Q: The target is a Ham1 family protein from Bacillota, with this sequence: MDILVGTTNRNKVLSVESYLKGYAVNILTPDDLGLQVQIDENGKTPIENAKIKALAYYRASHIPTVAFDSGLYFLDLDDEDVRQPKTHVRRVHGKTLSDEEMIAYYGKLASQFEGRLLAAYRNGCCVVYDEKHIYTYMDNKETARAFAFYLCDKPHKLRTPGWPLDSISIDARSMKYFHDLEKDGDDVSRENSEPKEDAQQLHDYAFLRSFCIKAFHLQ

The starting minibinder is: MLVSLVGKYPQGDLEAIQRARRRARERARAADATAAIQIQLPPGLPDDNPDPNVLVRVRVRIESPD

Co-folded model of the target and the binder:
Amino acid sequence: MDILVGTTNRNKVLSVESYLKGYAVNILTPDDLGLQVQIDENGKTPIENAKIKALAYYRASHIPTVAFDSGLYFLDLDDEDVRQPKTHVRRVHGKTLSDEEMIAYYGKLASQFEGRLLAAYRNGCCVVYDEKHIYTYMDNKETARAFAFYLCDKPHKLRTPGWPLDSISIDARSMKYFHDLEKDGDDVSRENSEPKEDAQQLHDYAFLRSFCIKAFHLQ
Amino acid sequence: MLVSLVGKYPQGDLEAIQRARRRARERARAADATAAIQIQLPPGLPDDNPDPNVLVRVRVRIESPD
């Protein structure tokens, strides 16, 4: 069975390959097909954007297609609370915020929660099997809580361009700023010896894998 | 609740990202625990951004069943 992964992100392709290992599938990418599809991702939710992408690639290829998106949610608020950023983390009230504007905006929101605004990114996924069989998935709050963090109202002194929220993000377990937890990528990766093979089961991986198997009608 | 790690990698460095994933799983196995791994792009970039030089964050959590 041919399956199209509707993304240019190679890490997502590797994830789908891992999910469907052992099934009789041939995993294709837009590059494998020479597809260049224009996609206006103007949806507010991860599911909406994942669906926009999956439909666009499905209609261009006629191959069952999977696509993904993610969004930032405040876990103690209703999902439809007007304060939820969802997929518009940098875009607020129609304006694209600078890094310093984002720190100020989200810091002010956090102050309404005594400097501890519980947040997490949630994954959305869509499979278009065909025009009549479209399936969606989104991380529930329990799944998302595994990677929850606090936004706070007292910024760290450090700034990393493109990562403004790191200055106000606190790991909920250690209570340390992300800046204080951050490791050099070389240091983290060098500690590994060459393992033989690992089809590691992740918490969110188990739900996404099960969703993909069902949505592609793979047992 | 045993280990929290945060690291950034070029998203085109697939080997480094996969090594970080394998290391997290090995640590979890050694502690009879589970590993959860999340990869994030910078806020405001599309989830399918193709630029291999963009840094992605890898967050790792290793926690016991209780």

A: None of these binders has been made or tested, so all structures and outcomes are predictions.

Q: What comes of changing the binder's R to K at position 29 and P to F at position 42?

A: The mutant is predicted to bind far worse. Position 29, in the helix, hardly reaches the target either way. Loop residue P42 rests on target W163, and phenylalanine adds target M102 and P164, but the binder shifts and its P43 backbone loses a hydrogen bond to target R90. The loop may need proline's rigidity, though neither mutation is isolated.

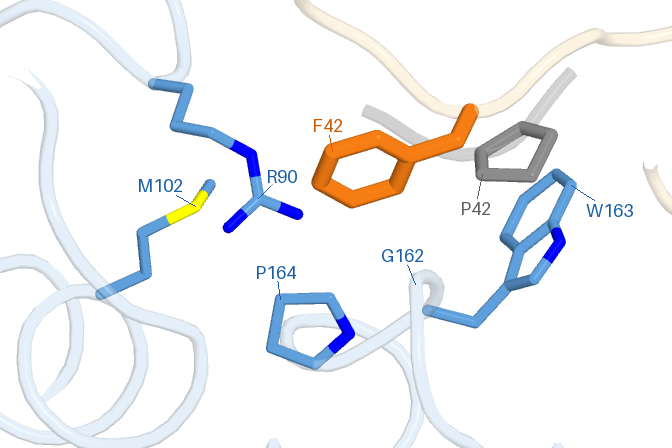
P to F at position 42, with the old side chain gray, the new one orange, and target residues including R90, M102, W163 and P164 blue. The close-ups each come from a single predicted structure, whose polar contacts are dashed; the text goes by what most predictions agree on, which may be fewer bonds.

Q: What about G to I at position 44?

A: It underperforms badly in silico. This loop glycine only grazes target R90, and with isoleucine no reliable binding arrangement emerges. Perhaps a branched side chain cannot fit, or the loop needs glycine's backbone freedom.

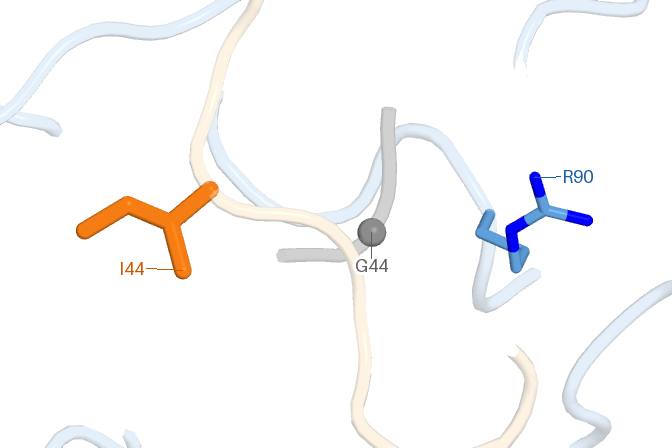
G to I at position 44, overlaid on the parent's pose beside target R90.

Q: And R to A at position 59?

A: Predicted binding is about the same, so the parent stays. From the third strand, R59 forms a salt bridge with target D171, hydrogen bonds to the backbone of target F147, and lies against F147 and F178. Alanine keeps only the F147 packing. New contacts elsewhere, including binder R25 against target L202, may compensate.

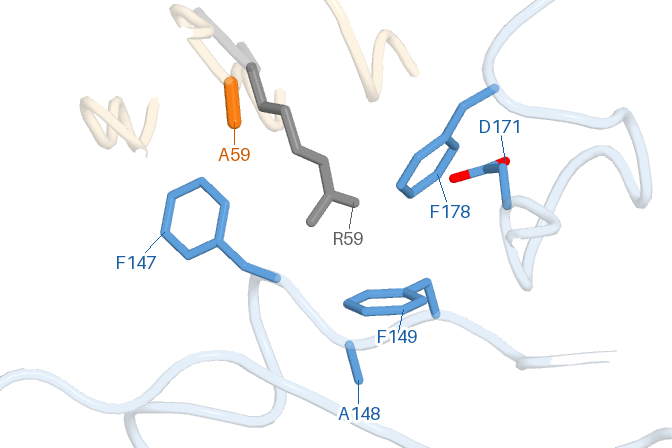
R to A at position 59, near target F147, D171 and F178.

Q: How does A to Q at position 36 fare?

A: It outperforms the parent in silico by a wide margin and becomes the new parent. This second-strand position touches target F147 before and after, so its own contacts don't explain the gain. The binder shifts, bringing its P42 against target G162 and its L55 backbone into a hydrogen bond with target W163. The longer side chain may favor that seating.

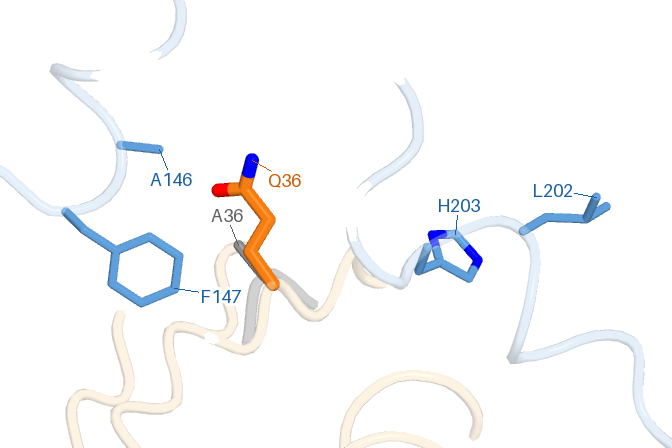
A to Q at position 36, near target A146, F147, L202 and H203.

Q: With Q36 in place, what do L to F at position 55 and E to P at position 63 do?

A: They are predicted to destabilize the complex and are dropped. Both lie in the third strand. Position 55 loses its backbone hydrogen bond to target W163, and position 63 its salt bridge to target R173. Proline also lacks the backbone NH used in strand pairing, but either mutation could be responsible.

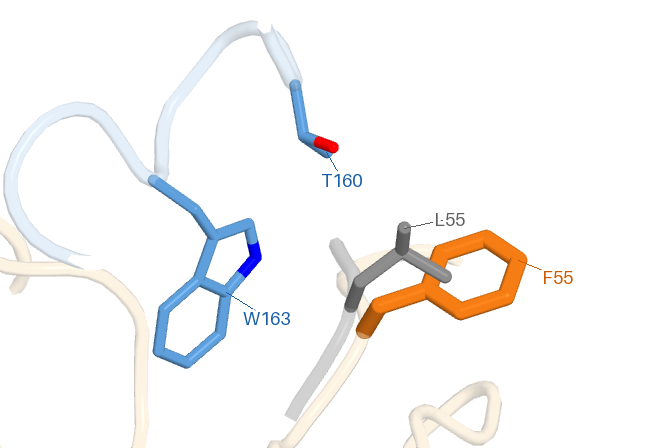
L to F at position 55, beside target T160 and W163.

Q: What happens with Q to V at position 38?

A: This mutant is predicted to bind worse. Both side chains reach from the second strand to target F147 and Y205, so local contacts offer little explanation. Farther away, binder V6 loses target L181, and binder E63 loses its salt bridge to target R173, suggesting that the short, branched valine alters the wider fit.

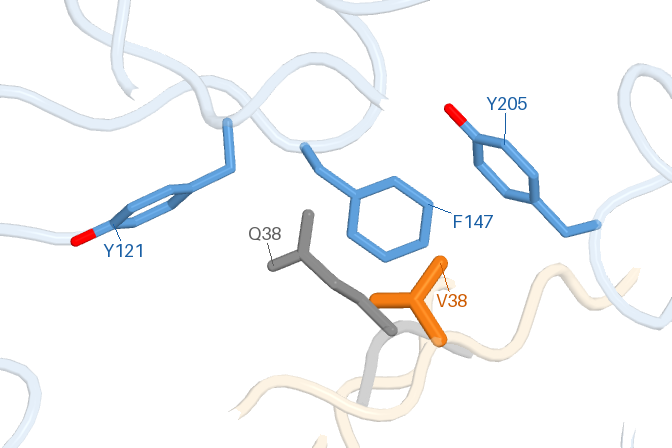
Q to V at position 38, near target Y121, F147 and Y205.

Q: How about K to L at position 8 with D to L at position 48?

A: Predicted binding is far worse. In the first strand, K8 makes salt bridges with target D166 and E182, whereas leucine keeps only the contact with target W163. Loop position 48 gives up target T7 and a backbone hydrogen bond to T8, touching target I39 instead. Leaving the target's acids without a polar partner is plausibly costly, though the two effects can't be separated.

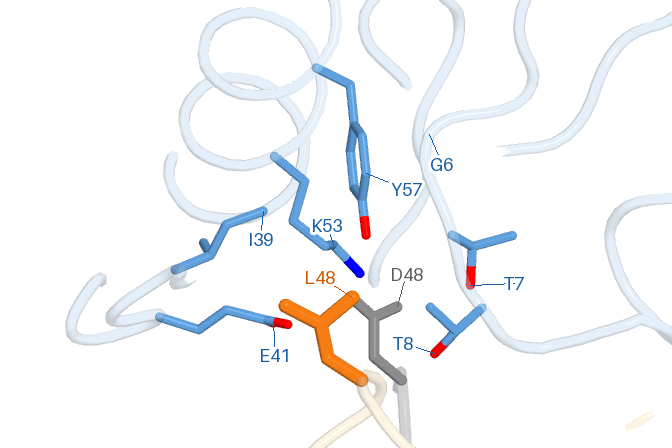
D to L at position 48, near target T7, T8, I39 and E41.

Q: And R to T at position 19 with D to A at position 47?

A: The pair underperforms in silico. Helix residue R19 only brushes target S189, and threonine makes no lasting contact. In the loop, A47 keeps the backbone hydrogen bond to target N9 but loses aspartate's salt bridge to target K53. That loss may outweigh removing a like charge near target D69, although position 19 could contribute.

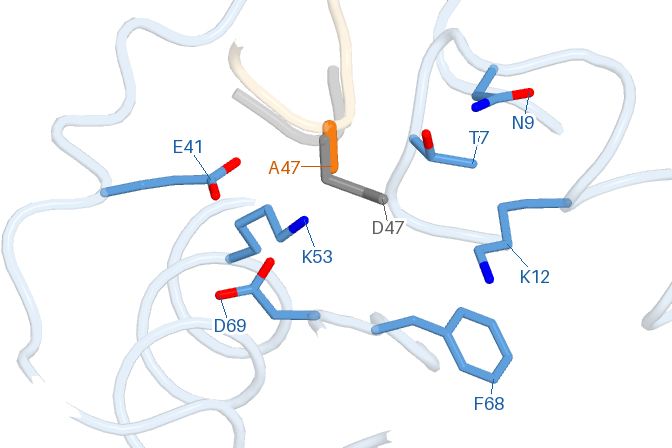
D to A at position 47, near target N9, K53 and D69.

Q: What does R to T at position 21 do?

A: It makes little difference to predicted binding and isn't kept. The helix loses a salt bridge to target D204, and threonine finds no replacement. Ion pairs compete with water, which may be why this one seems dispensable.

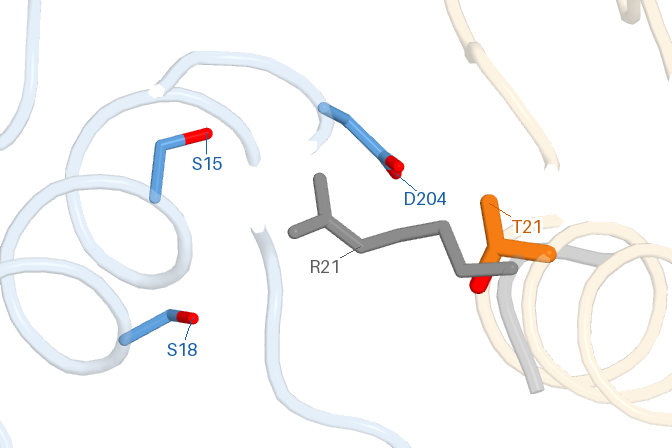
R to T at position 21, near target S15, S18 and D204.

Q: What about K to Y at position 8 with L to M at position 41?

A: This mutant is predicted to bind better, and both mutations join Q36 in the parent. Tyrosine gives up lysine's salt bridges but still lies against target T160 and W163, adds target H179, and hydrogen bonds to target D166. A ring with a polar tip seems suited to this aromatic and acidic patch, where leucine offers no polar group. Loop position 41 only skims target N9 and W163 either way, so Y8 is the likelier cause, but no mutant isolates it.

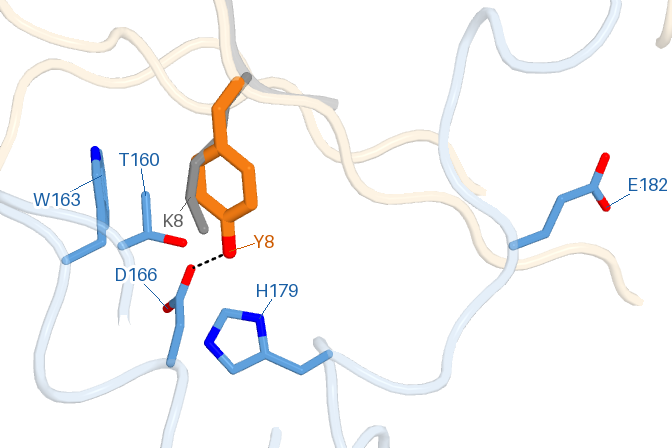
K to Y at position 8, among target T160, W163, D166, H179 and E182.

Q: On that parent, how does R to L at position 61 do?

A: It comes out level in silico, so R61 stays. Leucine loses the salt bridge to target D171 and the hydrogen bond to target A146's backbone, yet still covers A146 and F147. Nonpolar contact may be enough at this third-strand position.

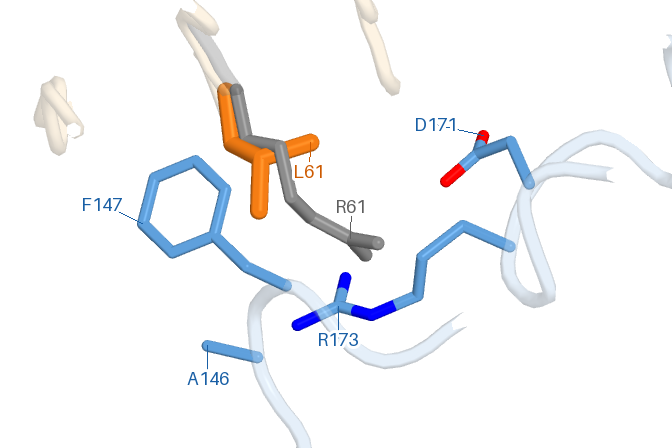
R to L at position 61, near target A146, F147 and D171.

Q: And T to L at position 34 with A to I at position 35?

A: Predicted binding hardly changes, and neither is kept. In the second strand, position 34 loses its faint touch on target Q200 and H203, and position 35 its backbone pairing with H203. Binder D48 gains hydrogen bonds to target T7 and T8, possibly offsetting this.

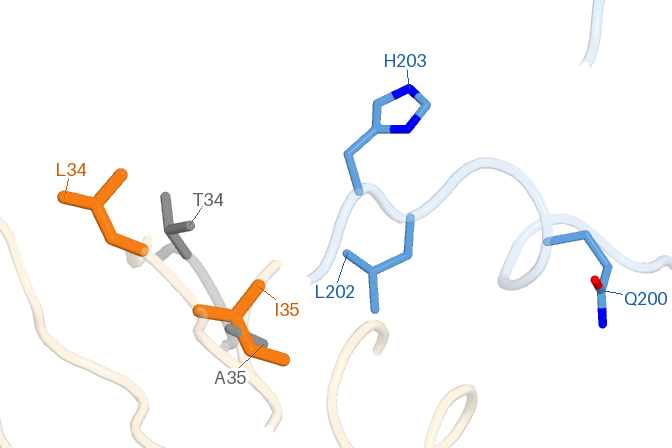
T to L at position 34 and A to I at position 35, near target Q200, L202 and H203.

Q: What follows from L to A at position 5 with Q to L at position 36?

A: The complex is predicted to be about as stable, leaving the parent in place. In the first strand, A5 still meets target E182 and adds D184. Binder L36 keeps target F147 and adds H203. This hints that size matters more than the amide at position 36, though the accompanying mutation clouds the comparison.

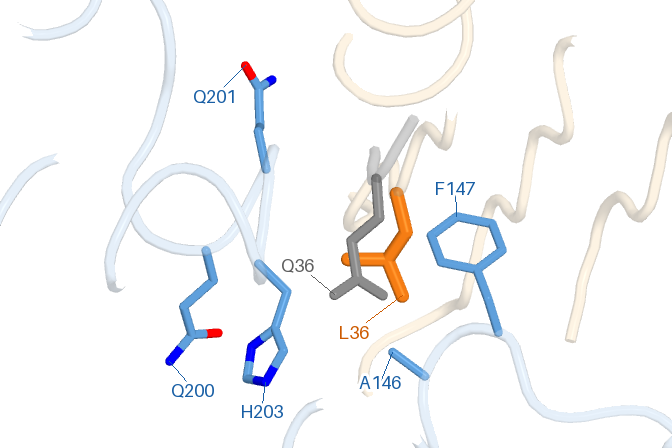
Q to L at position 36, near target F147 and H203.

Q: How about L to R at position 5?

A: It roughly ties with the parent in silico and isn't adopted. Arginine keeps leucine's contact with target E182, adds a salt bridge to it, and touches target D184. Meanwhile binder R27 loses its own bridge to E182, so one arginine may simply replace another.

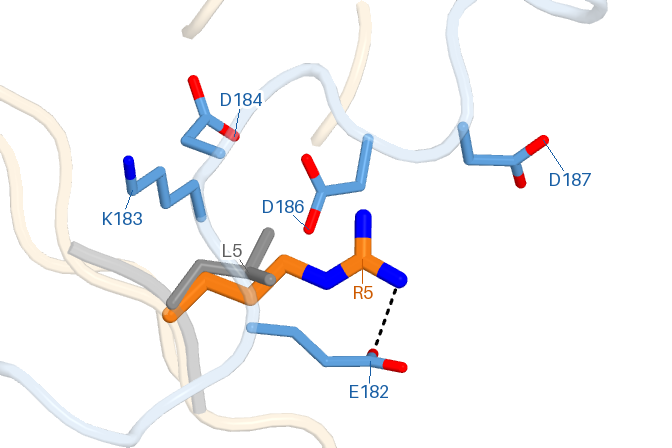
L to R at position 5, near target E182 and D184.

Q: And Q to N at position 38?

A: The mutant is predicted to bind about equally well, and Q38 stays. Asparagine keeps target F147 and hydrogen bonds to target Y205, while binder R61 loses its salt bridge to target D171. Given valine's result on the earlier parent, an amide may suit this site.

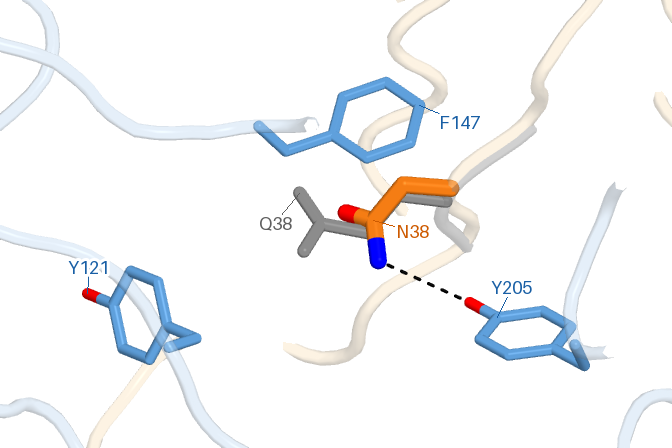
Q to N at position 38, near target Y121, F147 and Y205.

Q: Which design is best overall?

A: The one carrying A to Q at position 36, K to Y at position 8 and L to M at position 41. It is predicted to bind far better than the start, with a confidently modelled interface. Its sequence is: MLVSLVGYYPQGDLEAIQRARRRARERARAADATAQIQIQMPPGLPDDNPDPNVLVRVRVRIESPD

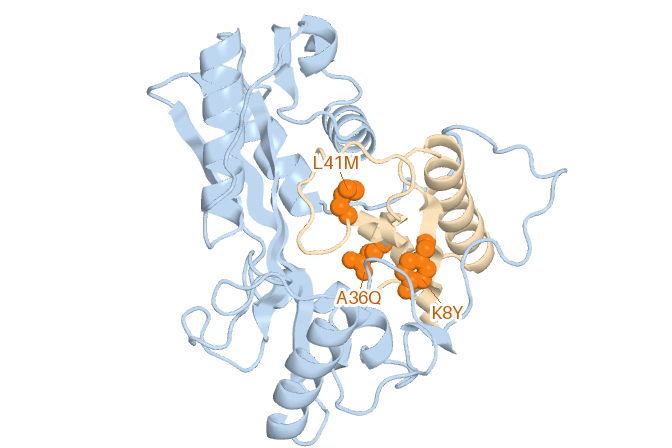
The final complex, with the target pale blue, the binder pale orange, and side chains that differ from the start as orange spheres.

Q: What does this target want from a binder?

A: The predictions favor covering target W163 and F147 while giving nearby acids polar partners. Around W163 sit binder Y8, Q40, P42, P43, R57 and the L55 backbone, with Y8 and R57 also engaging target D166. Position 8 appears to suit a large side chain with a polar tip, and does best as tyrosine alongside M41. Against target F147, the predictions favor something larger than alanine at binder position 36 and an amide at 38. Binder R59 and R61 lie there too, but each tolerates the nonpolar replacement tried.

The clearest things to avoid are isoleucine at binder position 44 and valine at 38. Paired mutations also argue, less directly, against leucine at 8 and for keeping binder P42, D47, D48, L55 and E63. Salt bridges alone are a poor guide, since adding one at position 5 or removing one at 21, 59 or 61 leaves predicted binding about the same.